Scientist: A lone tryptophan sits in a loop of this target, a bacterial CdiA-CT RNase A domain-containing protein from Myxococcota. Our binder is a nanobody, and both chains are numbered sequentially, with no antibody scheme.

The target is: MTGLLHPQVTLAEPAVRLPPGTREAPDGSFVSGRGLRDSTDFIAKELGRRGIATQQIGPYRIRGTEITRFVSEQNTTPWLAIHVLRAGGKTLIFFVARPKA

The starting nanobody is: QVQLQESGGGLVQAGGSLRLSCAASERDYSIRIMGWFRQGPGKEREFAAAIATFVDKTYYADSVKGRFTISRDNDKNTVYLQMNSLKPDDTAVYYCAAGRRSGSGGTFKPEEVDYWGQGTQVTVSS

The two are predicted to dock like this:
Amino acid sequence: MTGLLHPQVTLAEPAVRLPPGTREAPDGSFVSGRGLRDSTDFIAKELGRRGIATQQIGPYRIRGTEITRFVSEQNTTPWLAIHVLRAGGKTLIFFVARPKA
Amino acid sequence: QVQLQESGGGLVQAGGSLRLSCAASERDYSIRIMGWFRQGPGKEREFAAAIATFVDKTYYADSVKGRFTISRDNDKNTVYLQMNSLKPDDTAVYYCAAGRRSGSGGTFKPEEVDYWGQGTQVTVSS
């Protein structure tokens, strides 16, 4: 019976929770229902909770868009980076995919 | 190309449990969702469960909620379906499915599937 815990069987993968109320857009990005700072803090906390090593770059501003990037320091993540940014009055979360393996 | 291979199907008595596995032949980081569809005798293929690959989000058909649990092992590109409290109505061919775009509206639709497995038979006897 050891090793089979239901419903507590969790992924052995670096998936992250998104802020409550986040919706997926058709292009595969995510629109957060929270502000930029709250969303960035949520992602940082979730990465820490999951033990996912990242380098946080930002916040910085490019042509009026404020962005924070969480660049993966692990080759086991399915994404290279998570970008959290404010554009068009929306808070967006992007998972930058790795090239096909 | 990604190929999906199911395993773990078989014959089980009502009330029993099975664990299905779906292994991808290679890691494909463009895949955003993986899951399971099933097709019972004389029925259309229907969604059962799915898991988003980049986020901690799972989706279940109402008919399996509370009985089925989907999970994923990122290091091995394998998705599991733990099926508990099985009923004769769960008898079906179970198909692994993967999509490059997550489903909209909280489901994973057949037209959104980019890769299908060959299917594995689950038979639940009374």

Colleague: That is the target's Trp79, which lines the site with Pro78, Phe95 and Ala97. Every structure and binding outcome here is computed, and none is measured. Each variant is compared with the reference, meaning the best design so far.

Scientist: The binder's Asp56, in CDR2, shares a backbone hydrogen bond with target Val16, rests against Arg17 and forms a salt bridge with Arg50. Should I expect p.Asp56Glu to leave binding intact, or change it?

Colleague: Leave it about intact, by prediction, so the reference stays. Glutamate keeps the Val16 and Arg50 bonds, touches Ala15 and adds a salt bridge to Arg17. Meanwhile the binder's Arg101 loses its hydrogen bond to target Pro26, which may offset the gain.

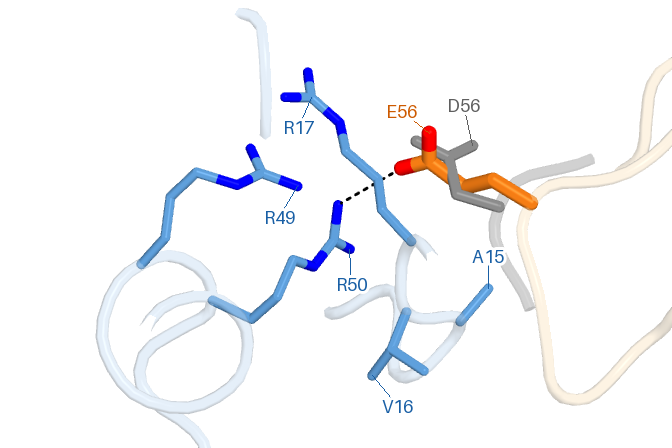
The p.Asp56Glu change near target Val16, Arg17, Arg49 and Arg50, with the old side chain gray, the new one orange and target residues blue. Only one of the repeated predictions is pictured each time, with dashes for its possible hydrogen bonds; only those that persist from model to model count as bonds in the text.

Scientist: The binder's Gly103, in CDR3, only grazes target Glu24. Where does p.Gly103His stand relative to the reference?

Colleague: Behind it in predicted binding, with no reliable placement on the target. Perhaps the loop needs glycine's flexibility or lacks room for a ring.

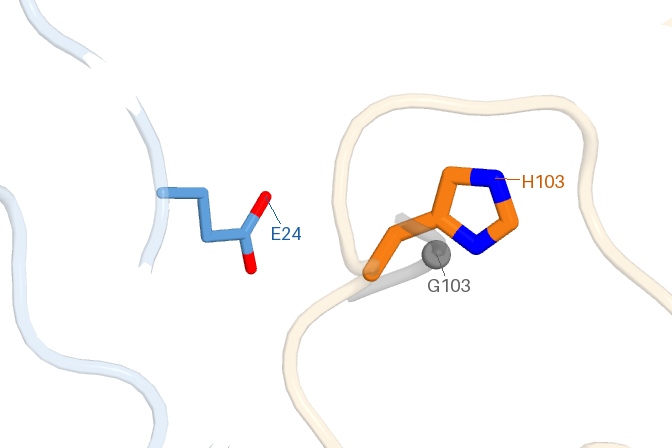
The p.Gly103His change beside target Glu24.

Scientist: Val55, in the binder's CDR2, lies against target Leu18, Phe30 and Phe95. Is p.Val55Ser a gain or a loss?

Colleague: Seemingly a large loss, with no convincing complex predicted. Those three residues form a hydrophobic patch, which a small, polar serine would probably cover poorly.

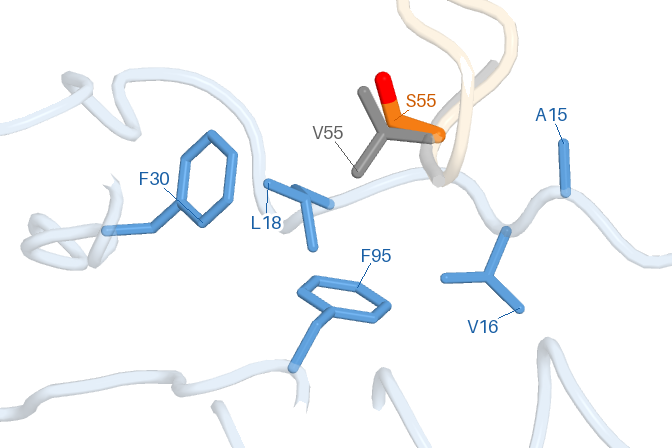
The p.Val55Ser change overlaid on the reference pose, near target Leu18, Phe30 and Phe95.

Scientist: Tyr29, in the binder's CDR1, leans on target Pro78 and Arg98. Would you expect p.Tyr29Glu to destabilise the complex?

Colleague: Yes, the predicted complex is less stable, and its arrangement is uncertain. Glutamate could in principle pair with arginine, but a broad ring against the proline and the arginine's long side chain seems to be worth more.

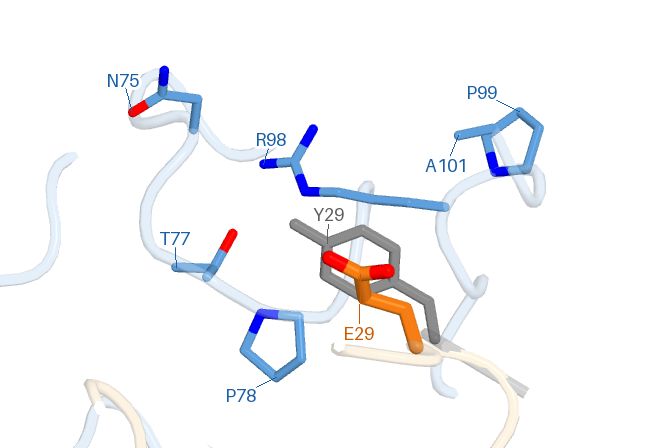
The p.Tyr29Glu change near target Pro78, Arg98 and Pro99.

Scientist: The binder's Arg101, in CDR3, touches target Pro26 and hydrogen-bonds to its backbone. Would p.Arg101Pro be a stronger or a weaker candidate?

Colleague: Much weaker, according to the prediction, which settles on no binding position. Proline cannot donate a hydrogen bond, and it constrains the backbone, so it may also distort CDR3.

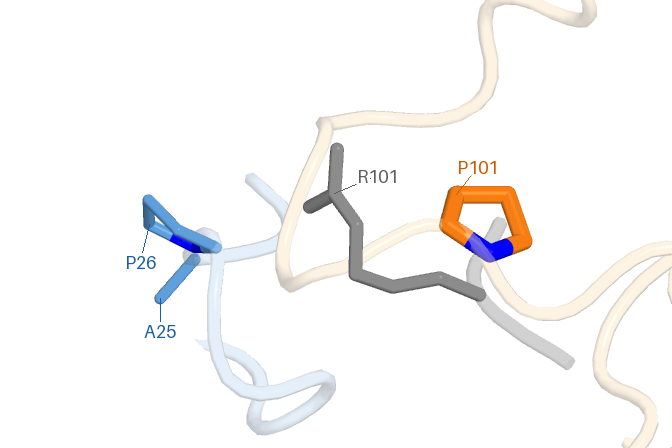
The p.Arg101Pro change overlaid on the reference pose, beside target Ala25 and Pro26.

Scientist: Back to the binder's Val55, on target Leu18, Phe30 and Phe95. What is the verdict on p.Val55Leu: tighter, looser or the same?

Colleague: Tighter, as modelled, and this becomes the reference. Leucine meets the same three residues, and its extra reach probably fills the patch better. The nanobody also shifts: its Gly103 gains a backbone hydrogen bond to target Glu24, while its Arg32 loses a bond to the backbone of target Gly28.

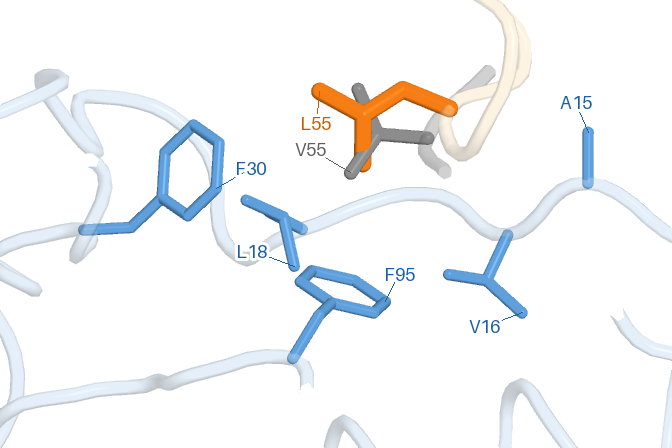
The p.Val55Leu change among target Leu18, Phe30 and Phe95.

Scientist: In this pose, the binder's Asp56 touches target Ala15 and keeps its backbone bond to Val16. Should I expect p.Asp56Gln to alter binding?

Colleague: Yes, greatly for the worse, with no dependable pose predicted. Aspartate has no salt bridge to lose here, but target Arg17, Arg49 and Arg50 are nearby. Neutral glutamine may forfeit a longer-range attraction to them.

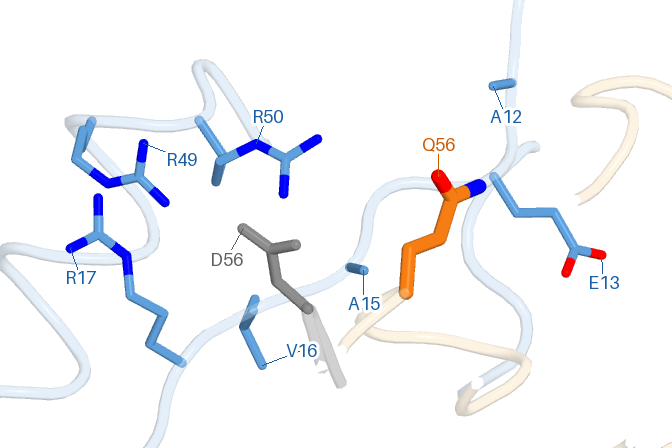
The p.Asp56Gln change overlaid on the reference pose, near target Val16, Arg17, Arg49 and Arg50.

Scientist: Phe54, in the binder's CDR2, nestles against target Pro78, Trp79, Phe95 and Ala97, and its backbone bonds to that of Val16. Where does p.Phe54Trp stand?

Colleague: Far behind the reference in the predictions, and it cannot be placed with confidence. Tryptophan is still aromatic, but its double ring is probably too bulky for this pocket.

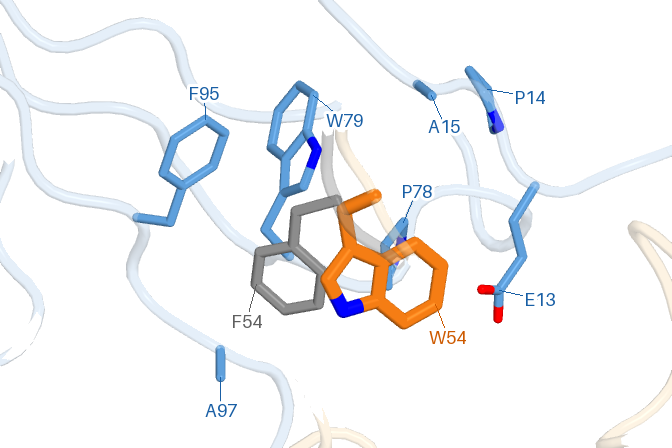
The p.Phe54Trp change overlaid on the reference pose, near target Pro78, Trp79, Phe95 and Ala97.

Scientist: The binder's Leu55 covers target Leu18, Phe30 and Phe95. In your view, is p.Leu55Lys a gain or a loss?

Colleague: A heavy predicted loss, with no clear docking arrangement. Lysine has a hydrocarbon stem, but it would likely bring a positive charge onto a nonpolar patch with arginines close by.

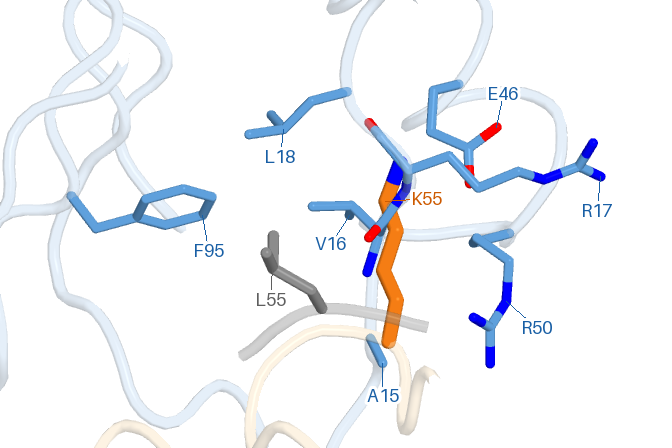
The p.Leu55Lys change overlaid on the reference pose, near target Arg17, Leu18, Glu46, Arg50 and Phe95.

Scientist: Arg27, in the binder's CDR1, just brushes target Pro78 and Ala101. Would p.Arg27His destabilise the complex?

Colleague: Yes, severely, in the model, and the pose becomes unreliable. Such faint contacts don't explain that. Target Glu13 is in the vicinity, so losing a long, positive side chain might matter.

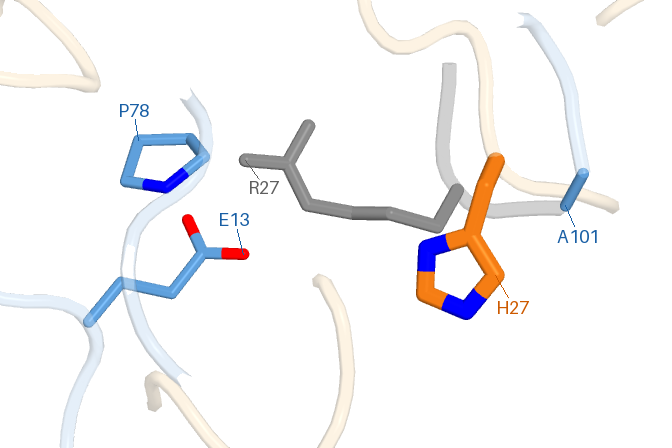
The p.Arg27His change overlaid on the reference pose, near target Glu13, Pro78 and Ala101.

Scientist: Consider the binder's Phe54 again, against target Pro78, Trp79, Phe95 and Ala97. Is p.Phe54Val a stronger or a weaker candidate?

Colleague: Far weaker, it seems, with no trustworthy complex computed. Valine is hydrophobic but probably leaves much of the pocket empty. Together with the tryptophan result, that suggests a close fit around a single ring.

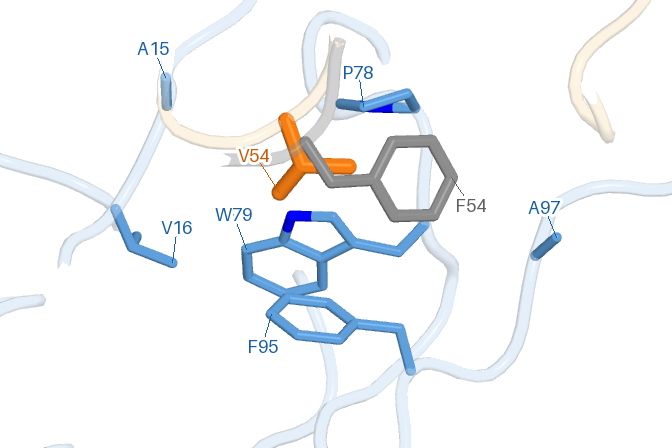
The p.Phe54Val change overlaid on the reference pose, near target Pro78, Trp79, Phe95 and Ala97.

Scientist: And your verdict on p.Leu55Phe, where the binder's leucine meets target Leu18, Phe30 and Phe95?

Colleague: Much looser, by prediction, with no well-defined pose. Hydrophobicity alone appears insufficient. A rigid ring may not fit a space that accepts valine and suits leucine better.

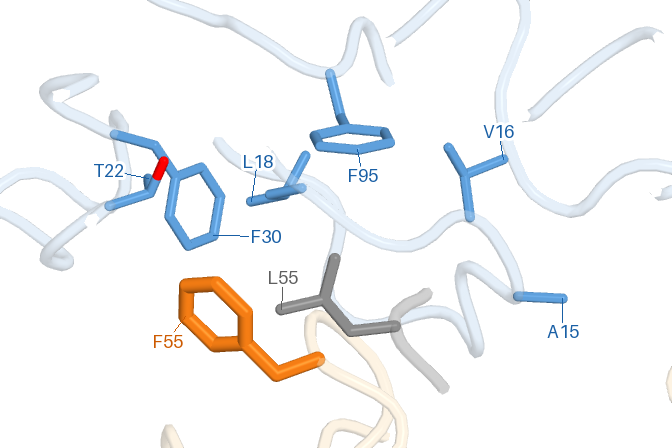
The p.Leu55Phe change near target Leu18, Thr22, Phe30 and Phe95.

Scientist: The binder's Gly103 now hydrogen-bonds through its backbone to target Glu24. Should I expect p.Gly103Asp to preserve binding or change it?

Colleague: Change it, much for the worse, as no firm placement is predicted. Aspartate would put a negative charge beside that glutamate, and any side chain here may disturb the loop's approach.

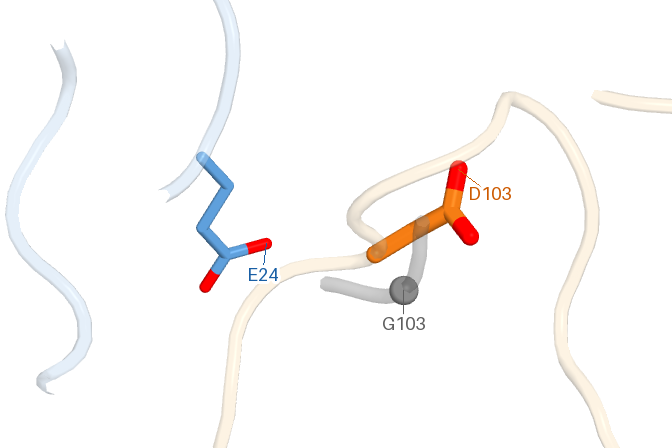
The p.Gly103Asp change overlaid on the reference pose, beside target Glu24.

Scientist: The binder's Asp56 still touches target Ala15 and bonds to the Val16 backbone. With Leu55 in place, where does p.Asp56Glu stand?

Colleague: Ahead in predicted binding, so it is the new reference and carries both changes. Glutamate keeps the Val16 bond, lies along Arg17 and forms salt bridges with Arg49 and Arg50, despite approaching the target's like-charged Glu46.

The same change is neutral alongside Val55, where aspartate already reaches Arg50. In the shifted pose, the extra methylene seems to restore access to the arginines.

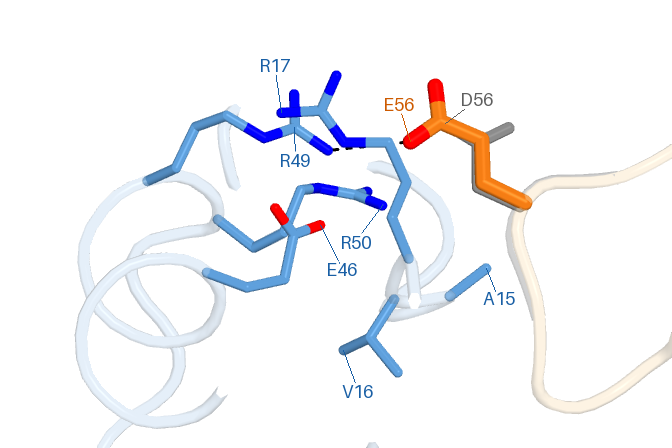
The p.Asp56Glu change near target Val16, Arg17, Glu46, Arg49 and Arg50.

Scientist: On this reference, the binder's Gly103 keeps its backbone bond to target Glu24. Is p.Gly103His a gain or a loss here?

Colleague: A large loss, the model suggests, and again the pose is unresolved. Histidine and aspartate both fare badly, so charge repulsion is unlikely to be the whole story. Crowding or reduced flexibility would fit both.

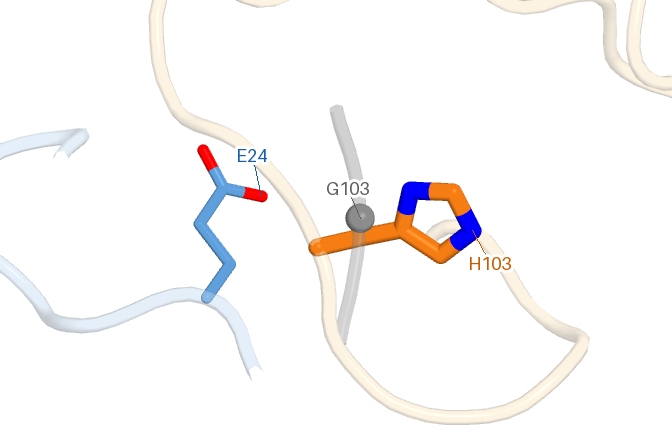
The p.Gly103His change overlaid on the reference pose, beside target Glu24.

Scientist: Asp114, in the binder's CDR3, has no persistent contact with the target. Would you expect p.Asp114Ala to destabilise the complex?

Colleague: No, the complex is predicted to be more stable, and the change is kept. Alanine makes no lasting contact either. The binder's Arg101 stops resting on target Pro26, and its Ser102 loses a hydrogen bond to Glu24, though a backbone bond links that pair in the resulting model. The contacts don't explain the gain, which might come indirectly from the shape of CDR3.

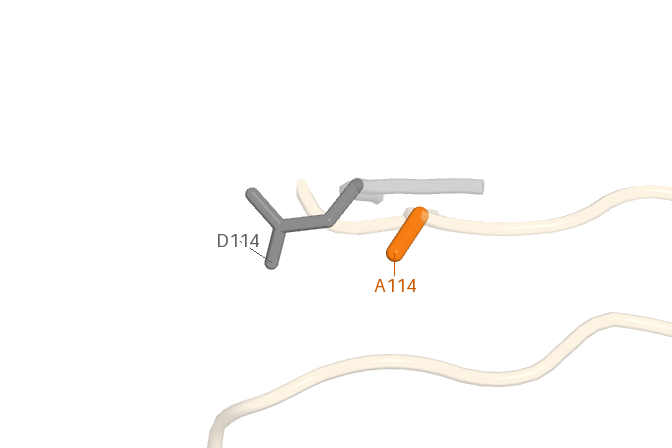
The p.Asp114Ala change, with no target residue close enough to be drawn.

Scientist: Which design comes out best overall?

Colleague: The one carrying p.Val55Leu/p.Asp56Glu/p.Asp114Ala. Its predicted binding is far better than the starting nanobody's, and its interface is modelled with confidence.

Its sequence is: QVQLQESGGGLVQAGGSLRLSCAASERDYSIRIMGWFRQGPGKEREFAAAIATFLEKTYYADSVKGRFTISRDNDKNTVYLQMNSLKPDDTAVYYCAAGRRSGSGGTFKPEEVAYWGQGTQVTVSS

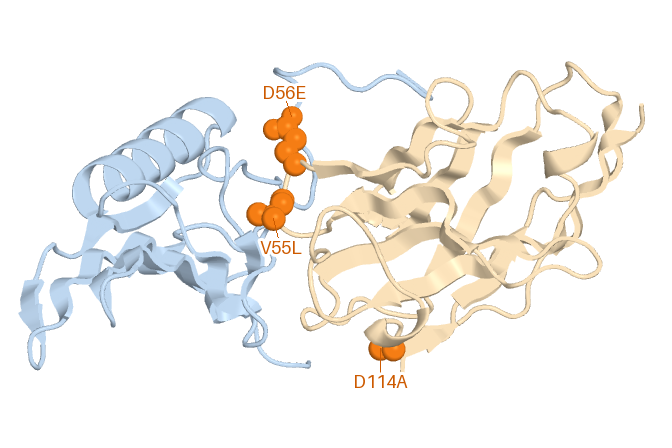
The whole final complex, with the target pale blue, the binder pale orange and side chains that differ from the start as orange spheres.

Scientist: What does this target want from a binder, then?

Colleague: The predictions favor three adjacent CDR2 residues at the core. Position 54 needs phenylalanine for the pocket by target Trp79, and position 55 prefers leucine against Leu18, Phe30 and Phe95. Position 56 needs an acid, with glutamate best alongside Leu55, bridging to target Arg17, Arg49 and Arg50. Positions 54 and 56 also make backbone bonds to target Val16.

Around that core, they favor the binder's Tyr29 on target Pro78 and Arg98, and its Arg27, which ends up in a salt bridge with target Glu13. The binder's framework Arg72 and Asn74 also meet Glu13, though neither is varied. In CDR3, Ser102 and Gly103 offer their backbones to target Glu24, and alanine is preferred to aspartate at 114 for unclear reasons.

In the binder, the predictions argue against a larger or smaller residue at 54, a polar, charged or aromatic one at 55, and removing the charge at 56. They also disfavor histidine at 27, glutamate at 29, proline at 101 and replacing the glycine at 103.